Side-chain swaps in a minibinder against an archaeal Lrp/AsnC regulator

The site posed a mixed chemical problem: a strand offering backbone hydrogen bonds lay beside a hydrophobic helix face bordered by both acidic and basic groups. The target was an Lrp/AsnC family transcriptional regulator from a Candidatus Woesearchaeota archaeon, and the binder had 69 residues. All structures and binding effects here were computed and should not be taken as experimental findings.

Target sequence: MKIDNTDRDILRVLKENSKLSYRGIAKKLLMPTTTVHHRVRKLENEGIIKGYSVVIDNEKLGNIICAYILLKVDYLLLNKGDLTQKGLAAKIKQRSDVEDVAMVTGGVDIILKIRTTGVDMLNKLITEDLRKIEGVSSTETLLVLDELDKF

Starting binder: SELERAVEEARAAIEEIHRTGDRSKAPSPRNPLPFDPKVNKARLLVGLYAAGKASREEALASLDELLAQ

Co-folded model of the target and the binder:
């Protein structure tokens, strides 16, 4: 599959505002609406566009705290529980307060991004929910001072 | 006690951030074994203050409550 500059421009516009109609995108990029329609369908069919989502103001929902949590995993304990690191990460990803999970290289094993309502809920997540999982040997919590996003 | 020390360290950290304006000095709480949830909360309160999610007065009052429990 070949991706050209037209495809890249359409993706850029969609990343900024995916509610734009094909006509709106075409107007912004000065190209025919039919070209945009064909190219977006191609990008979807090829799996370049994996899906569509919304960007949420979490503070207006009461989730005023954003934090990254770094986990170290003890493989011996994890194996006793018949759980892989990927399985642990997938289990954590299912939680409603977890926005993202990554398995990483370096001095820690898993990084989470979480959103929650207050210090007691955050403390409960760390001390009861995460640290009690067999195989999680330590945590480190990085409270977000500021988020520097486009919105 | 460990809790008393953690609360005093948290109080000092909040005051230092207040005095200097340097929010990056908030600790990143770590939870090795053995583990005390109250100690962890004391450290999280510094971060909440630094992030603007609790006022100085609110964070200090919460630290006082931890000692009273």

Each mutant was built on, and compared with, the best design so far, called the template. Swapped residues always belonged to the binder, and their contact partners to the target.

(1) L33G removed a loop leucine that lay against target Arg131. Checked in silico, it looked like an upgrade and became the template. Gly33 hydrogen-bonded to Arg131 through its backbone, while binder Asn40 lost touch with Thr127. Glycine's flexibility may have let the loop turn a carbonyl toward the arginine.

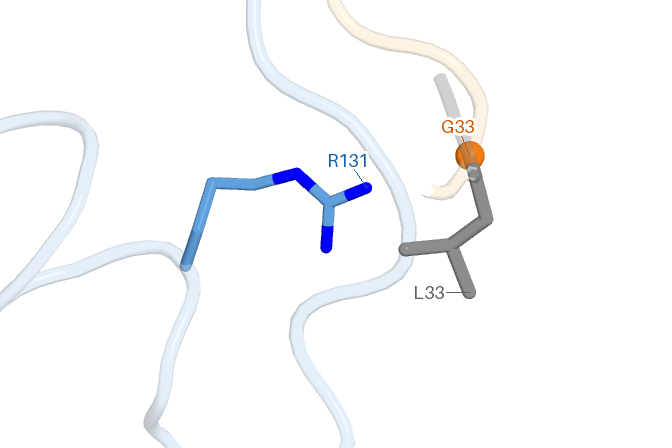
L33G near Arg131, with the old side chain gray, the new one orange and target residues blue. Dashes in these pictures mark polar contacts in a single prediction; the discussion ignores those that don't recur across predictions.

(2) L44F enlarged a leucine in the binder's second helix that touched Val119, Leu122, Asn123, Ile126 and Thr141. The swap was predicted to hinder binding. Phe44 kept those partners and added Leu143, but binder Ser28 and Pro29 lost contacts with Glu140 and Thr141. The ring may have nudged the paired strands apart.

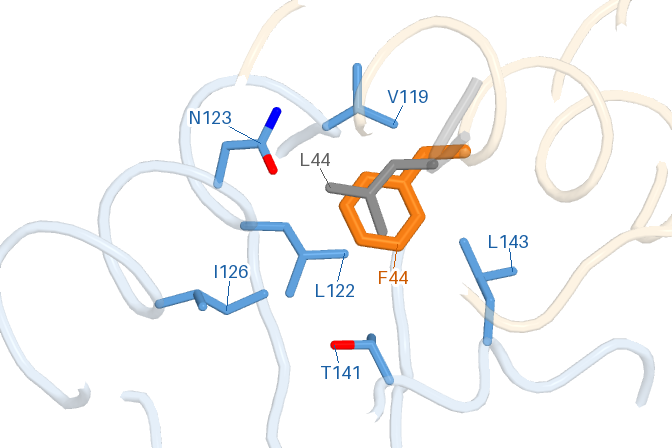
L44F among Val119, Leu122, Asn123, Ile126, Thr141 and Leu143.

(3) N31D, K41E, L44A and K53Q came together. Asn31 had hydrogen-bonded to Arg131 and Thr139, Leu44 had filled the hydrophobic patch, and Lys41 and Lys53 had paired with Asp120 and Glu59. This mutant was expected to bind far less tightly. No reliable complex emerged. Losing both salt bridges and a central hydrophobic side chain was a plausible cause, though the blame could not be apportioned.

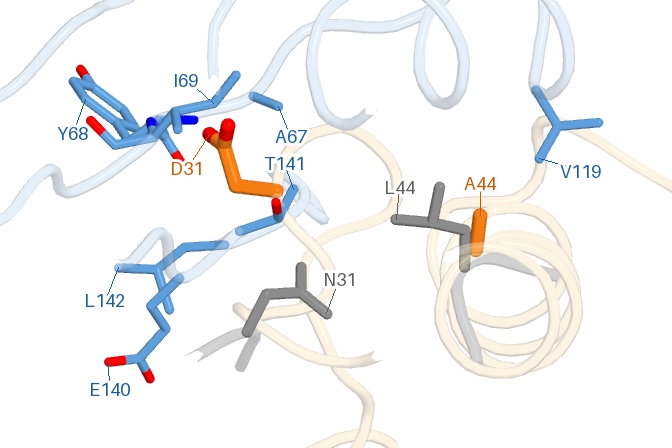
L44A and N31D laid onto the template's pose, near Val119, Glu140, Thr141 and Leu142.

(4) N40H replaced a helical asparagine hydrogen-bonded to Asn123. The computed effect was strongly unfavorable. His40 kept the bond and also reached Ile126 and Thr127, so the contacts did not explain the drop.

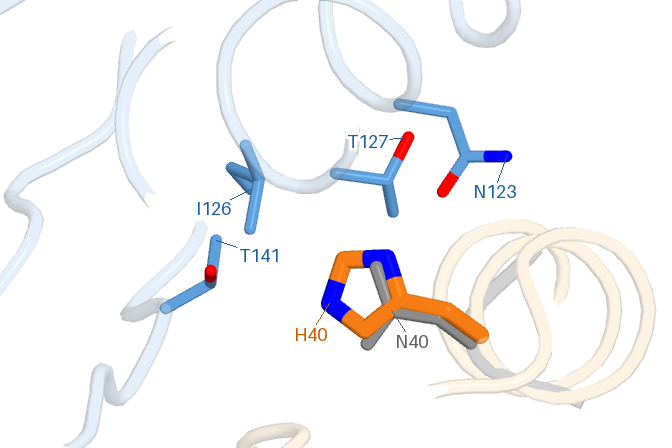
N40H with Asn123, Ile126, Thr127 and Thr141.

(5) K41W exchanged a lysine that rested on Val119 and formed a salt bridge with Asp120. Modelled binding was greatly reduced. The binder found no dependable placement, perhaps because tryptophan both removed the charge and added rigid bulk.

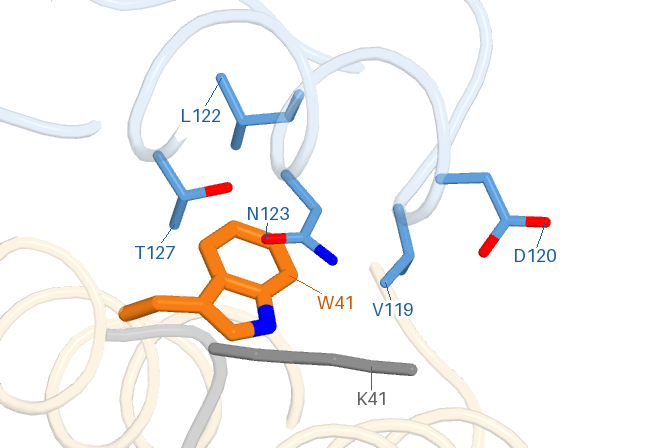
W41 of K41W near Val119, Asp120, Leu122 and Asn123.

(6) K41A shortened the same lysine, the partner of Val119 and Asp120. The binder was predicted to grip the target worse. Ala41 only grazed Val119 and Asn123, and several other contacts loosened. The milder loss than with tryptophan suggested that the lysine's contacts mattered and that bulk carried a further cost.

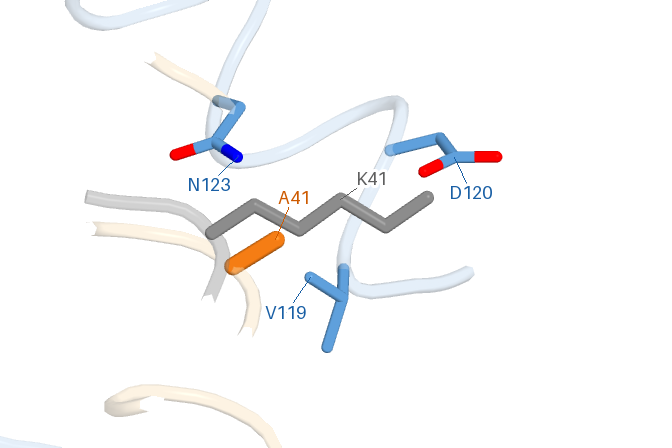
K41A with Val119, Asp120 and Asn123.

(7) R23L replaced a loop arginine that paired with Asp146, lay on Leu145 and hydrogen-bonded to that leucine's backbone. In silico, it looked like a downgrade. Leu23 retained only the nonpolar contact with Leu145, implying that the arginine's charged tip was valuable.

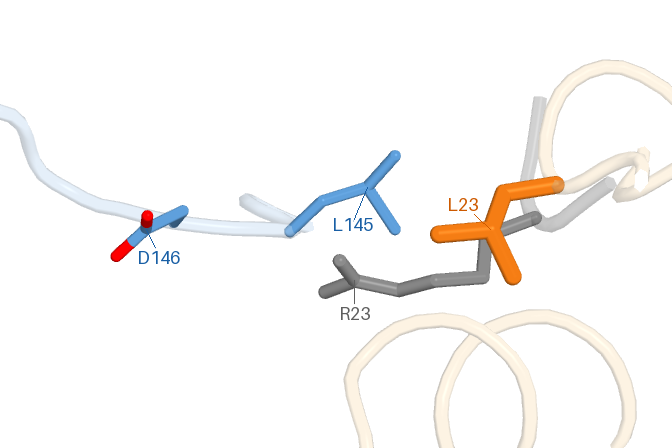
R23L with Leu145 and Asp146.

(8) R30N altered a strand arginine that leaned on Glu140 and formed a salt bridge with it. The swap was predicted to be about neutral, and the template stayed. Asn30 still touched Glu140 without the ion pair. That bridge apparently added little, possibly because target Lys72, close to Arg30 in the starting design, offset it.

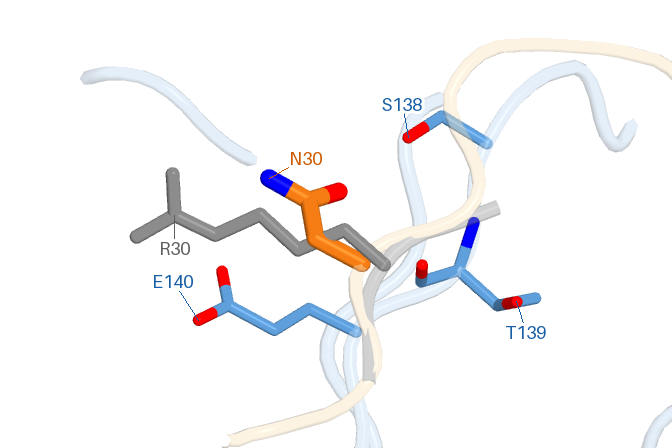
R30N with Ser138, Thr139 and Glu140.

(9) P29F, G33Q, F35D and E65K were combined. Pro29 had touched Thr141 and paired with its backbone, Gly33 had bonded to Arg131, Phe35 had covered Thr127 and Arg131, and binder Glu65 had no lasting partner. The mutant was expected to bind less tightly. Phe29 reached Leu143 but lost the backbone bond, Gln33 only brushed the target, and neither Asp35 nor Lys65 engaged it. Any of several losses could have been responsible.

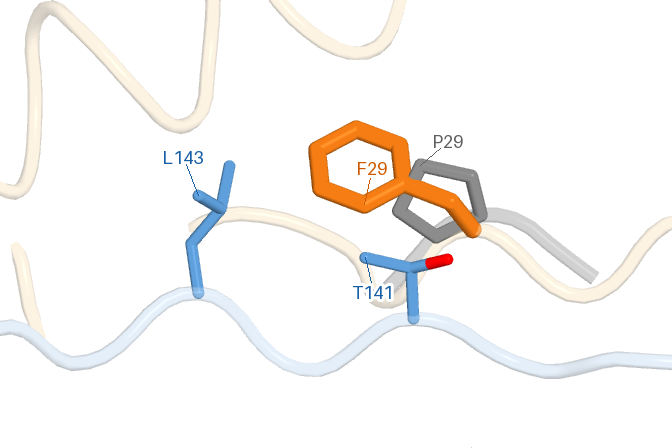
P29F with Thr141 and Leu143.

(10) G33Q alone replaced the glycine whose backbone bonded to Arg131. The computed effect was unfavorable. Gln33 lost that bond and scarcely met the arginine. Since both leucine and glutamine fared worse than glycine, this loop probably benefited from a backbone shape that side chains hindered.

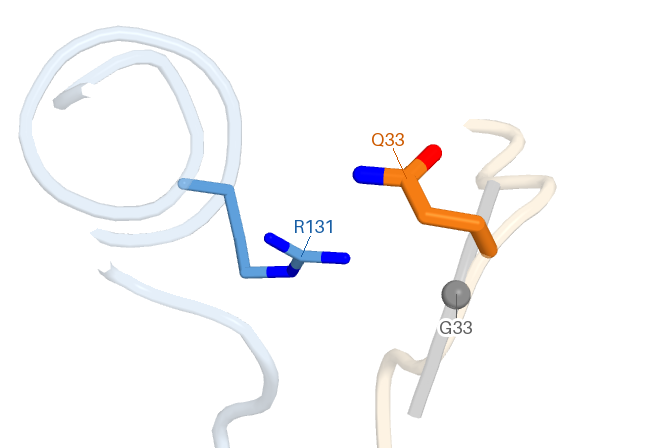
G33Q beside Arg131.

(11) P32E replaced a strand proline that only skimmed Arg131, Ser137 and Ser138. Modelled binding was enhanced, and the mutant became the template. Glu32 settled against Ser138 without forming a salt bridge. The gain may have come from that contact or from removing proline, which fits strands poorly.

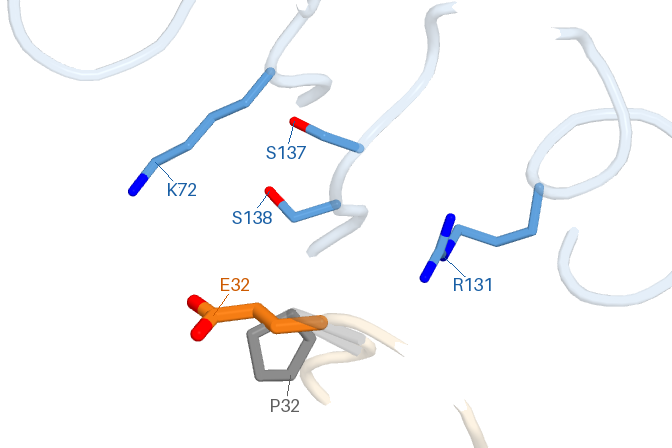
P32E with Lys72, Arg131, Ser137 and Ser138.

(12) R23H exchanged the arginine that held Leu145 and Asp146. The binder was predicted to grip worse. His23 hardly reached Leu145 and made neither polar bond. Like leucine, the shorter, mostly neutral histidine seemed unable to supply the needed reach and charge.

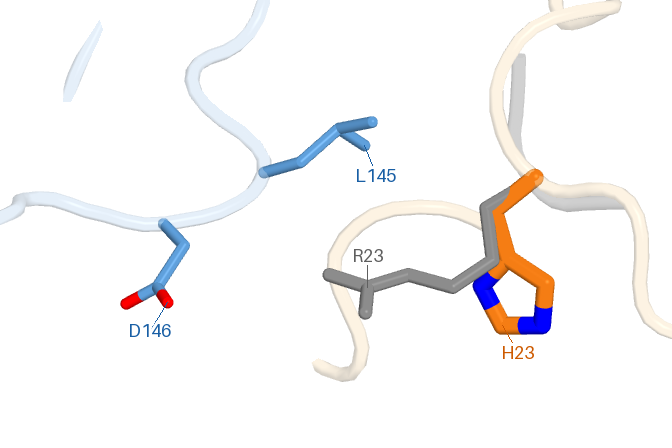
R23H with Leu145 and Asp146.

(13) P29F alone replaced the proline that lay on Thr141 and shared a backbone hydrogen bond with it. The calculation pointed to a downgrade. Phe29 preserved both interactions and added Leu143. The contacts gave no explanation, though the ring may have been too large for this spot.

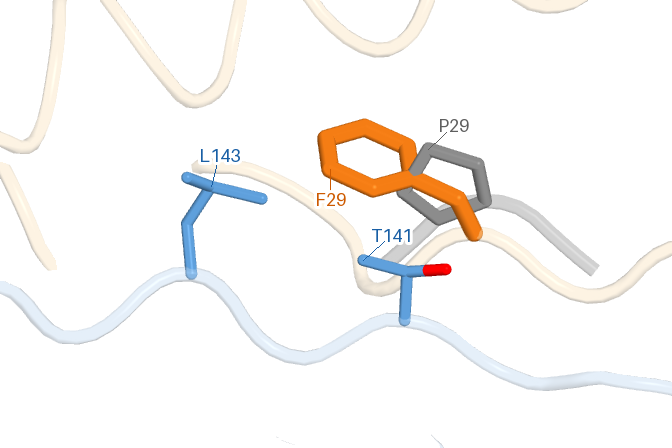
P29F beside Thr141 and Leu143.

(14) N40D placed a charge on the asparagine that bonded to Asn123 and now touched Thr127. The swap was predicted to hinder binding. Asp40 kept the hydrogen bond but left Thr127. A carboxylate may have been costly beside the hydrophobic patch, although this would not account for the earlier histidine result.

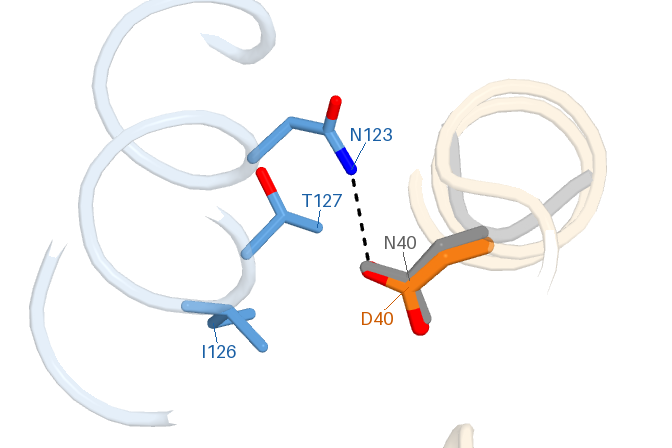
N40D with Asn123, Ile126 and Thr127.

(15) N31D changed a strand asparagine that paired with the Thr139 backbone and made further hydrogen bonds involving Thr139 and Arg131. The mutant was expected to bind less tightly. Asp31 kept the backbone pairing and gained a salt bridge with Arg131, but lost the other two bonds. The ion pair apparently did not compensate for them.

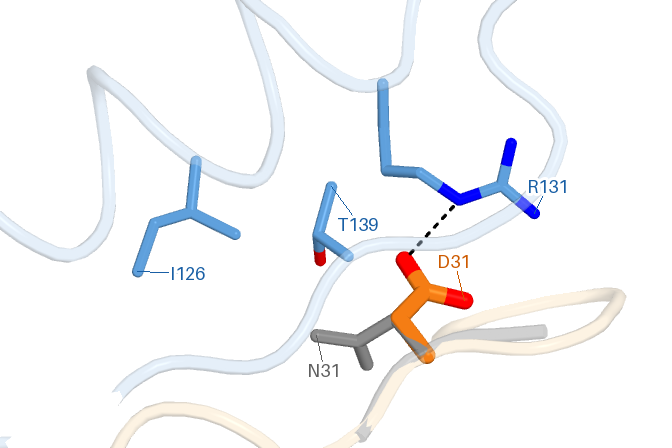
N31D with Ile126, Arg131 and Thr139.

(16) P29A, K38R, N40H and L48A came together. Pro29 had touched Thr141, Lys38 had no steady partner, Asn40 had met Asn123 and Thr127, and Leu48 had covered Ile65, Val119 and Leu143. The computed effect was favorable, and all four swaps entered the template. Ala29 kept the backbone bond, Arg38 stayed free, His40 added Ile126, and Ala48 largely withdrew. Binder Lys53 gained Ile65, and binder Asn31 gained contacts with Arg131. No single swap could be credited. Because N40H alone had done badly on an earlier template, the smaller side chains may have let the binder reseat and accommodate it.

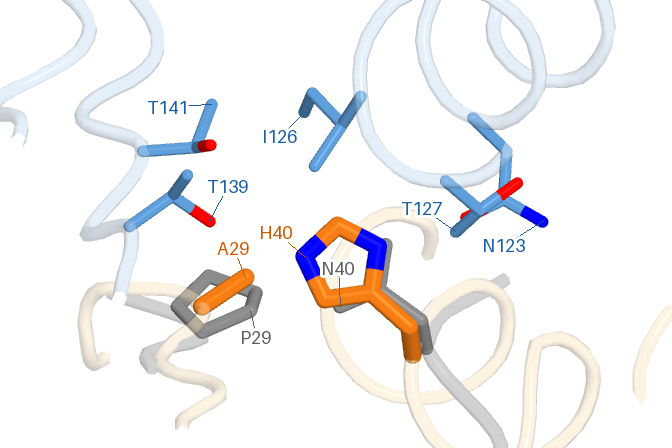
N40H and P29A with Asn123, Ile126, Thr127, Thr139 and Thr141.

(17) R23F, F35Y, L44F and L45A were combined. Arg23 had held Leu145 and Asp146, Phe35 had covered Thr127 and Arg131, Leu44 had occupied the hydrophobic patch, and Leu45 had touched Val119. Modelled binding was sharply reduced. No trustworthy arrangement was found. Earlier losses on replacing Arg23 or enlarging Leu44 made those swaps suspects, without excluding the others.

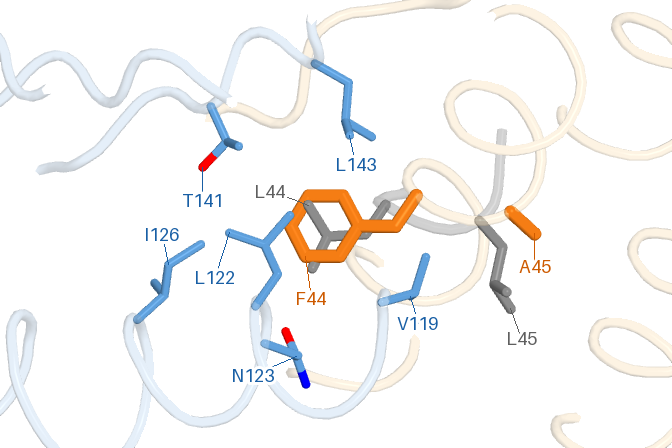
L44F and L45A near Val119, Leu122, Asn123, Ile126, Thr141 and Leu143.

(18) A29F enlarged the alanine whose backbone paired with Thr141. The binder was predicted to grip far worse. Phe29 lost that bond and only grazed Thr139, Glu140 and Thr141, while binder Asn31 shifted its hold on Arg131. Phenylalanine, unfavorable here on each template tested, probably crowded the strand pairing.

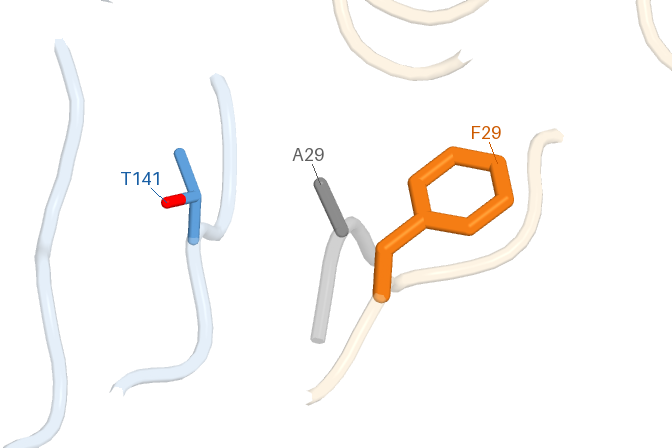
A29F beside Thr141.

The best design was mutant 16, carrying P29A, P32E, L33G, K38R, N40H and L48A. It had a confidently modelled interface and was predicted to bind far better than the starting binder.

Final binder: SELERAVEEARAAIEEIHRTGDRSKAPSARNEGPFDPRVHKARLLVGAYAAGKASREEALASLDELLAQ

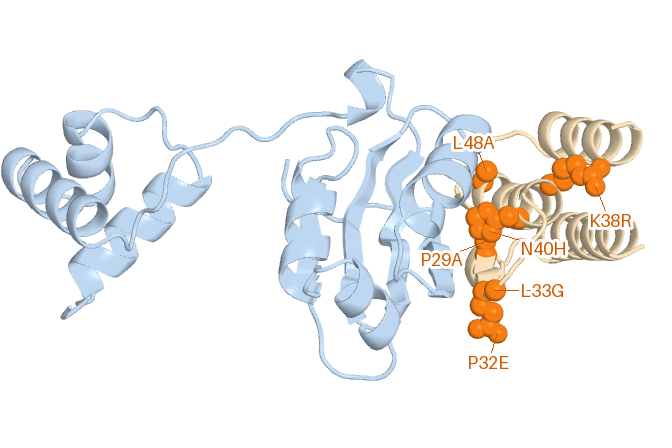
The final complex, with the target pale blue, the binder pale orange and side chains changed from the start as orange spheres.

Overall, the predictions favored a binder strand paired with the target's Thr139 and Thr141 backbone, with a compact residue at binder position 29, asparagine at 31, glutamate over proline at 32, and glycine at 33 beside target Arg131. On the binder's helix they favored leucine at 44 against the patch around target Val119 and Leu122. Long cationic side chains were preferred at 23 and 41, facing target Asp146 and Asp120, whereas the charge at 30 was dispensable. Binder Phe35 and Lys53 also contacted the target but were never tested singly, and His40 and Ala48 were supported only in combination. The predictions disfavored large aromatics at 29, 41 and 44 and aspartate at 31 or 40, even where such swaps added a contact or a salt bridge.